# A helical minibinder against a PaaI family thioesterase

The starting design is an 84-residue minibinder with three helices. It rests against a PaaI family thioesterase from the Bacteroidota/Chlorobiota group, whose sequence here may be one domain of the protein.

Target: MNKTVEFFKAQIGKEITQSPSPVGMWLRPVLLNVEEGSIKTEIMIRPEMTNPAGMLHGGMIALISDEIIGATIATLEMSDFYPSVNLYTDFLNGAKLGEKITVETIIIRKGKNIINTECKIYNSHQKLIAKSQSNNIKANSKK

Starting design: DDDDDDDASKYARRALKELKRAIKKQAKKYGQKFTDEEVTAFAYMMMGHPSAADAPNFDPEESVKRAMKAYAKANGLKSSDDDN

Computed backbone of the complex, before any changes:
């Protein structure tokens, strides 16, 4: 078990307050499970996360997906930079103000040059509300 | 596979070491003695979050200063040496 996974496992059941990411801490995710290449969190939908209809904003879904994917890549302890180059999100269902959503990530492929990650988000009735995919590509560090 | 230590990989490994050193230093300024696990997790989270648009401008020391300041604010911590 690498040190990053060990650090996260010590946080299971707690809000993640120890992070270099300001928006990541702002989301107040509760860590439910972590393994190398996979994270499960729970997030409470707050008023400032909603659209005018009182539903989780599509942009918030994308932000949540991107944040948890980034943490998931950290659990791989890659010694190169793998910045993200895209994020594709399918909006499949809604979630209401005050619901707890579950955010689950898994590395689909860990290649030498490309890391592909999937994020699935479920509402409080365990219905899939969104699915995201992202590619992270090994960077040229000199630019 | 045995590569490979191309110039990008060598730079990334140096940046990782620089991140870890800077994280320890900045945490100490806020009265925090991070364990090796905490330092390692912070460093890898910082390496995993940039987009391709951000990567050319990544500076380990400045990035750690910003991240630790944000961490300190979120946790109600004060710097021991007050940046003037």
């Amino acid at each position: 078990m690498n040190k990053t996974v060990e650090f996260f496992k010590a946080q299971i059941g707690k809000e993640i307050t120890q992070s270099p990411s300001p928006v990541g801490m702002w989301l107040r995710p509760v860590l439910l499970n972590v393994e190398e290449g996979s994270i499960k969190t729970e997030i409470m939908i707050r008023p400032e996360m909603t659209n005018p209809a009182g539903m989780l904003h599509g942009g918030m879904i994308a932000l949540i997906s991107d944040e948890i994917i980034g943490a998931t890549i950290a659990t791989l302890e890659m010694s190169d930079f793998y910045p993200s180059v895209n994020l594709y999100t399918d909006f499949l269902n809604g979630a209401k103000l005050g619901e707890k959503i579950t955010v689950e990530t898994i590395i689909i492929r860990k290649g030498k040059n490309i890391i592909n990650t999937e994020c699935k988000i479920y509402n409080s009735h365990q219905k899939l509300i969104a699915k995201s995919q992202s590619n992270n590509i090994k960077a040229n560090s000199k630019k | 596979d045995d590569d490979d230590d191309d110039d990008a990989s060598k730079y990334a490994r140096r940046a990782l070491k620089e991140l870890k050193r800077a994280i320890k230093k900045q945490a100490k300024k806020y009265g925090q003695k991070f364990t090796d696990e905490e330092v390692t997790a912070f460093a890898y989270m910082m390496m995993g979050h940039p987009s391709a648009a951000d990567a050319p401008n990544f500076d380990p020391e400045e990035s750690v200063k910003r991240a630790m300041k944000a961490y300190a604010k979120a946790n109600g911590l004060k710097s021991s040496d007050d940046d003037n």

The binder's second helix lies across a largely nonpolar target patch formed by Phe7, Phe8, Pro20 and Ala74. Its first helix and the loop after the second gather around the target's Asp80 to Ser84, while its third helix covers the target's Thr17 to Met25.

All structures and binding outcomes here come from a prediction model, and none has been measured in an assay. Each variant is compared with the parent sequence, the best design up to that point.

## The second helix and the loop that follows

The first variant combines D36N and Y44N. Binder Asp36 only grazes target Lys3, whereas Tyr44 lies against the target's Ala74, Glu77 and Met78. Predicted affinity falls sharply. The model cannot place this binder reliably, so there are no new contacts to read. Losing the broad aromatic ring is a plausible cause, though the two mutations cannot be separated.

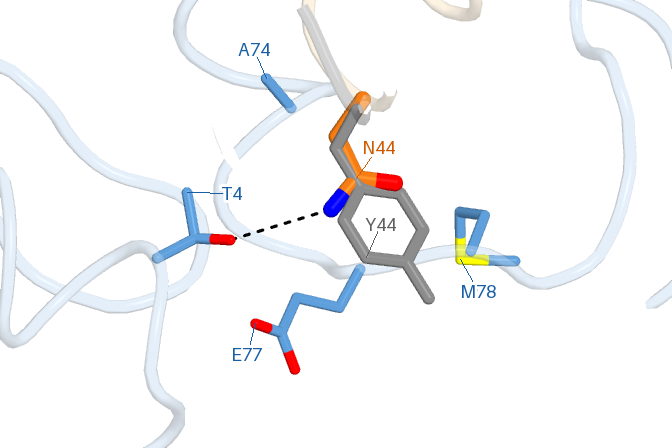
Y44N beside target Thr4, Ala74, Glu77 and Met78, with the old side chain gray, the new one orange and target residues blue. In every panel, a dashed line is a polar contact in that particular model; the description keeps to bonds found in a majority of the models.

A55L changes a binder loop alanine that touches target Pro83. This is predicted to stabilize the complex, and Leu55 enters the parent sequence. The leucine reaches target Phe81, and covering more of that ring probably outweighs the loss of a hydrogen bond from binder Ser9 to target Lys138.

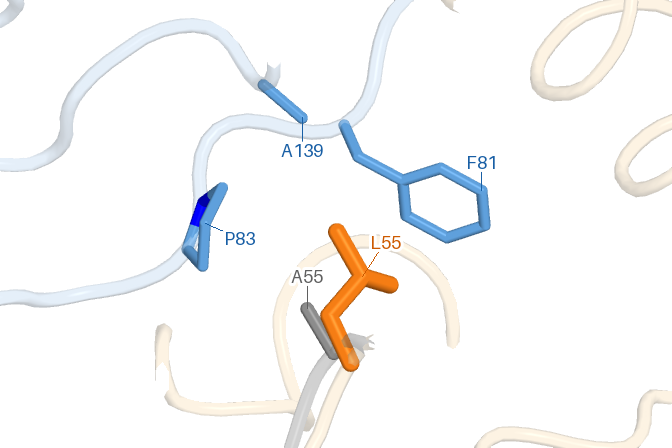
A55L with target Phe81, Pro83 and Ala139.

F42W and M45L come together in the middle of the second helix. Binder Phe42 rests on the target's Gln18, Ser19 and Pro20, and Met45 on its Phe8, Pro20 and Ala74. Predicted affinity rises, and both are carried forward. Trp42 keeps the old packing and adds a hydrogen bond to target Gln18, something a phenyl ring cannot offer. Leu45 keeps the methionine's partners and adds target Ala71. Either or both could account for the gain.

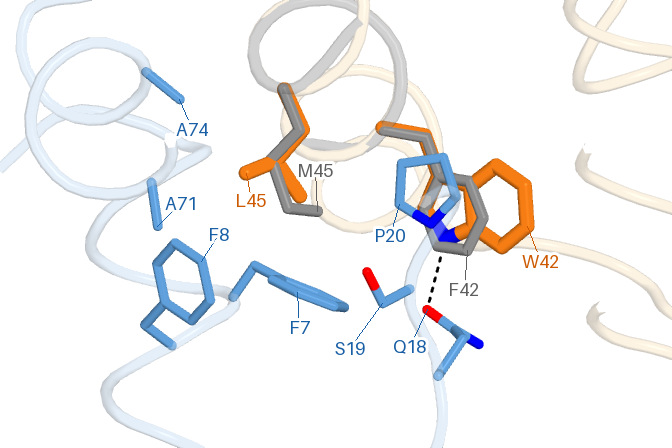
M45L and F42W among target Phe8, Gln18, Ser19, Pro20, Ala71 and Ala74.

E37D shortens a binder glutamate that touches target Lys3 and sits near the like charge of target Glu6. Predicted affinity is essentially unchanged, so Glu37 stays. The aspartate still touches Lys3 and is no longer close to Glu6, which suggests that the repulsion costs little.

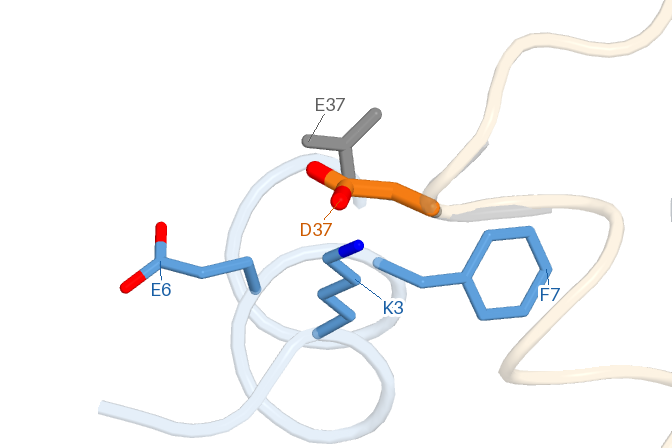
E37D near target Lys3, Glu6 and Phe7.

## Around the target's Asp80 to Val85

S9A and M47A trim two binder residues: Ser9 hydrogen-bonds to target Asp80, and Met47 lies on target Phe81. The pair is computed to be strongly unfavorable. Ala9 has no hydroxyl and hardly reaches Asp80, while Ala47 still touches Phe81 but has much less surface to offer. The penalty could come from the lost hydrogen bond, the thinner packing or both.

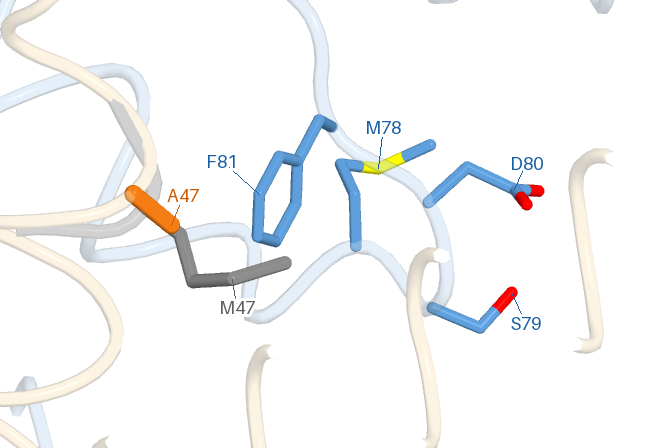
M47A beside target Met78, Ser79, Asp80 and Phe81.

The next variant carries M46I and A52F. Binder Met46 contacts target Pro20, and Ala52 touches target Pro83 while making a backbone hydrogen bond with target Ser84. Predicted affinity holds about level, and neither is adopted. Ile46 keeps its contact, and Phe52 keeps both of its own while extending to target Val85. The backbone bond needs no particular side chain, which may explain the tolerance.

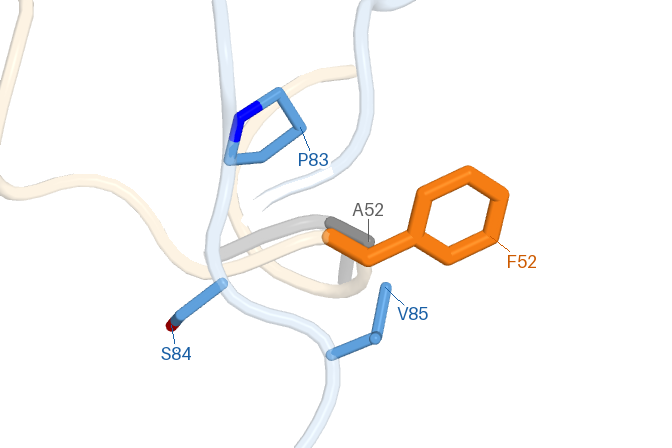
A52F with target Pro83, Ser84 and Val85.

## The third helix and the face of the second

N75T replaces a third-helix asparagine that hydrogen-bonds to the backbone of target Thr17. The change is computed to be neutral, and Asn75 remains. The threonine only brushes the target's Thr17 and Met25. Binder Ala70 and Ala74 lose touch with target Pro22 and Met25, while Tyr44 regains target Met78. This edge of the interface seems to contribute little.

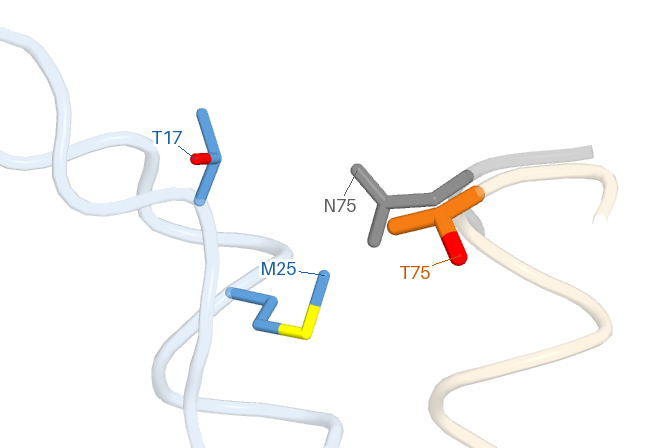
N75T near target Thr17 and Met25.

D4T is paired with Y44L. Binder Asp4 has no lasting contact with the target, and Tyr44 lies on the target's Ala74 and Glu77. The variant is predicted to destabilize the complex. Thr4 stays free, Leu44 touches the same two partners, and binder Leu16 picks up target Ser79. Position 44 is the likelier cause, perhaps because leucine covers that surface less fully than a flat ring.

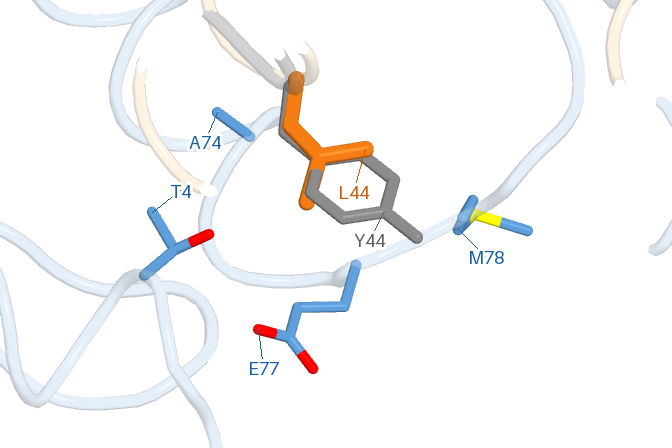
Y44L with target Thr4, Ala74, Glu77 and Met78.

A41V and L45S alter neighboring turns of the second helix. Binder Ala41 sits against the target's Thr4 and Phe7, and Leu45 among its Phe8, Pro20, Ala71 and Ala74. Here predicted affinity falls. Val41 adds target Phe8, but Ser45 retains only Pro20. Binder His49 gains target Glu67, while contacts with target Lys3 and Thr17 are lost. A small polar residue probably leaves the nonpolar patch underfilled, although the valine may share the blame.

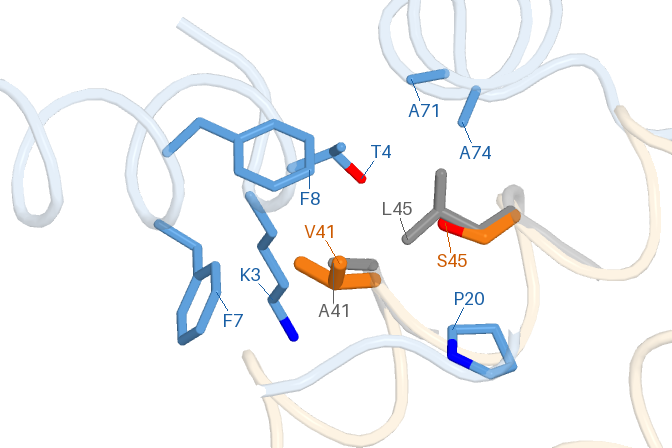
L45S and A41V among target Thr4, Phe7, Phe8, Pro20, Ala71 and Ala74.

## The loop beside the target's Ser84

P50L and S51N change adjacent binder loop residues that, in the parent sequence, only skim the target's Pro83 and Ser84. The combination is computed to be favorable, and both join the parent sequence. Leu50 lies on target Phe81 and makes a backbone hydrogen bond with Ser84, to which Asn51 also hydrogen-bonds. Binder His49 now bonds to the backbone of target Glu67, and Asp36 forms a salt bridge with target Lys3, though Leu55 gives up a contact with target Pro83. Replacing proline frees a backbone NH and relaxes the loop's geometry, which may let it seat better.

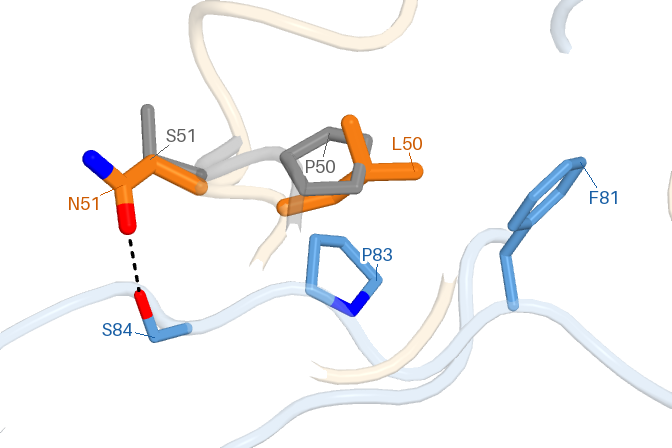
P50L and S51N with target Phe81, Pro83 and Ser84.

## Across the helices

D1W accompanies Y44V. Binder Asp1 makes no steady contact, while Tyr44 still covers the target's Ala74 and Glu77. Predicted affinity drops. Trp1 finds no partner, and Val44 touches both old partners plus target Thr4. Binder Leu16 and Thr40 gain target Ser79 and Glu77, but the Asp36 salt bridge is lost. All three replacements of Tyr44 point to a preference for the large ring, though none comes alone.

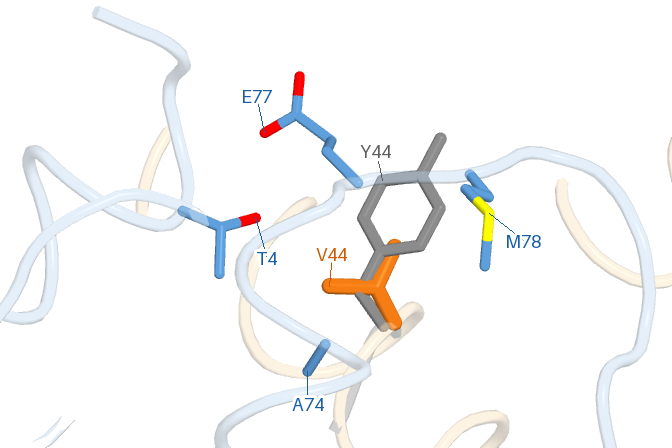
Y44V with target Thr4, Ala74, Glu77 and Met78.

S9H and Y71Q act on the first and third helices. Binder Ser9 bonds to target Asp80, and Tyr71 rests on the target's Gln18 and Met25. Together they are predicted to destabilize the complex severely. His9 still bonds to Asp80 and now packs against it, and Gln71 keeps both partners, but the binder shifts. Its Tyr11, Asp36 and Glu38 lose, respectively, contact with target Lys143, the salt bridge to Lys3 and a hydrogen bond to Gln18. The bulkier histidine or the missing tyrosine ring may disturb the overall fit.

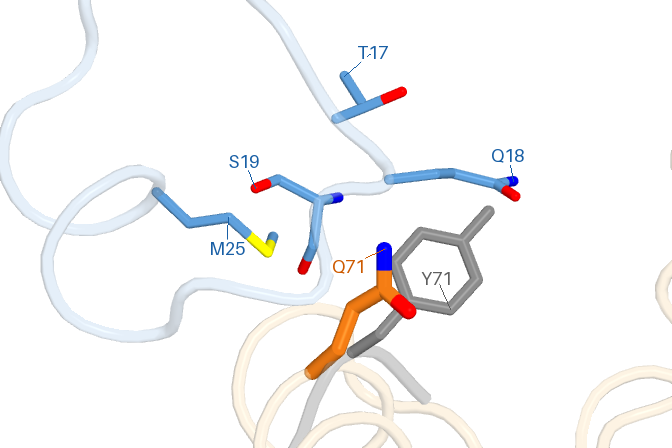
Y71Q near target Thr17, Gln18, Ser19 and Met25.

## The binder's loops and the target's first helix

N51S restores the original serine in place of the asparagine bonded to target Ser84, and F58W enlarges a binder ring lying on target Phe81. Predicted affinity barely moves, and the parent sequence stands. Ser51 loses the bond, Trp58 stays on Phe81, and the contacts with target Lys3 from Asp36 and Lys143 from Tyr11 weaken or disappear. Unless the tryptophan compensates, this suggests that Leu50 supplies most of the earlier loop gain.

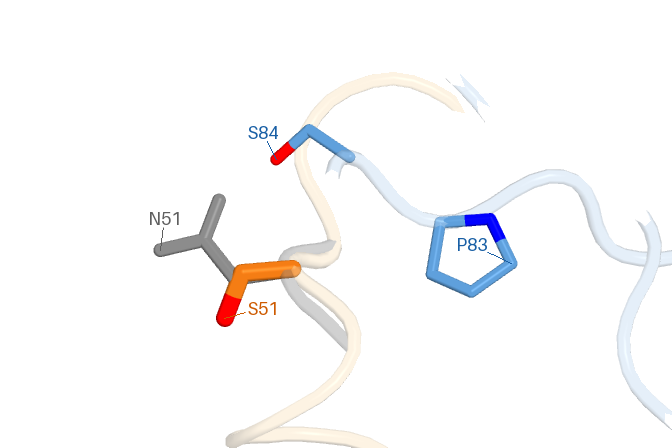
N51S beside target Pro83 and Ser84.

S9A returns, this time with A41R. Binder Ser9 bonds to target Asp80, and Ala41 fits against the target's Thr4 and Phe7. A large fall in predicted affinity follows. Ala9 makes no steady contact, and Arg41 lies on the target's Phe7 and Phe8. Several peripheral contacts are exchanged, with the salt bridge to target Lys3 passing from binder Asp36 to Glu37. A long, charged residue probably suits this aromatic spot poorly, but S9A is common to two large losses and may matter as much.

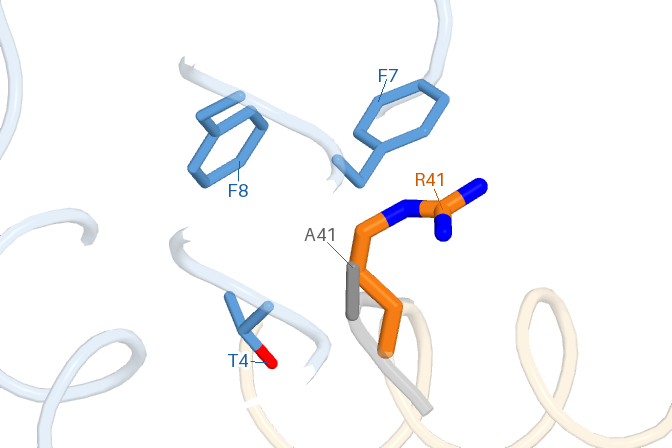
A41R with target Thr4, Phe7 and Phe8.

D2S alters an aspartate in the binder's acidic N-terminal tail that has no lasting target contact. It is predicted to leave the complex about as stable, and is not kept. Ser2 is equally detached. The distant salt bridge from binder Asp36 to target Lys3 disappears, so that bridge appears dispensable.

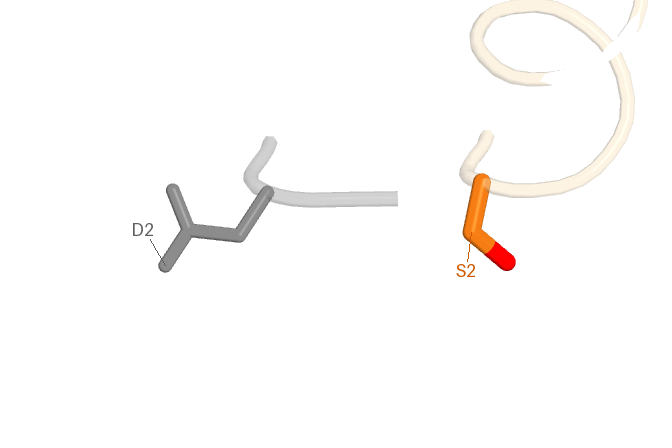
D2S, with the old binder laid onto the new pose and no target residue close enough to be drawn.

L55F puts an aromatic ring where the binder's leucine meets target Phe81. This single mutation is computed to be highly unfavorable. No reliable binding mode emerges, so contacts cannot explain the result. Since leucine outperforms alanine here, the site may have room for a branched aliphatic chain but not a larger, rigid ring.

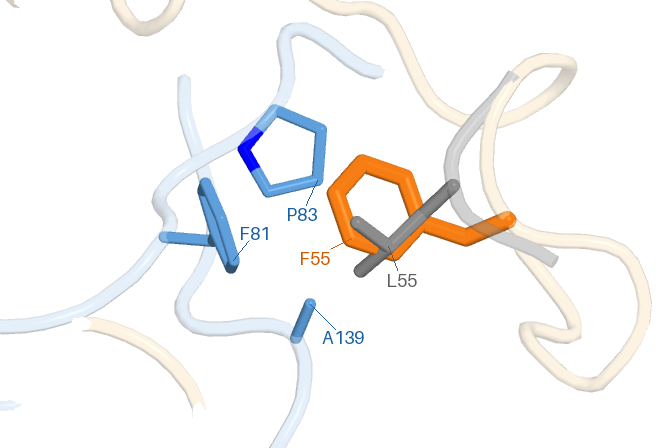
L55F with target Phe81, Pro83 and Ala139.

## What the target wants

The best design carries F42W, M45L, P50L, S51N and A55L. Its predicted affinity is far above that of the starting design, and its interface is modelled with confidence.

Final design: DDDDDDDASKYARRALKELKRAIKKQAKKYGQKFTDEEVTAWAYLMMGHLNAADLPNFDPEESVKRAMKAYAKANGLKSSDDDN

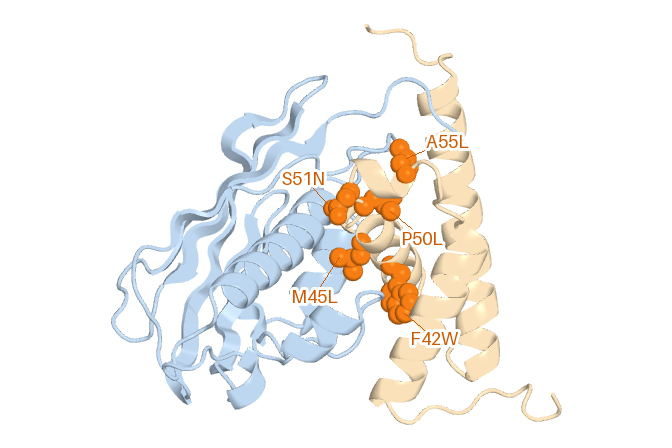
The whole final complex, with the target pale blue, the binder pale orange and side chains that differ from the start as orange spheres.

The predictions favor a binder that covers two nonpolar areas. On the target's Phe7, Phe8, Pro20 and Ala74 patch, they favor a small residue at binder position 41 and leucine at 45, flanked by tryptophan at 42 and tyrosine at 44. Around target Phe81, they favor leucines at binder positions 50 and 55, with Met47 retained and an aromatic at 58. The polar contacts to preserve are the loop's backbone bonds to target Ser84 and, probably, the bond from binder Ser9 to target Asp80.

Binder positions 2, 37, 46, 51, 52 and 75 tolerate the changes tried, with no predicted gain. The clearest thing to avoid is phenylalanine at 55. With less certainty, because these mutations come in pairs, the predictions also argue against replacing Ser9 or Tyr71, shrinking Tyr44 or Met47, enlarging Ala41, and putting a small polar residue at 45.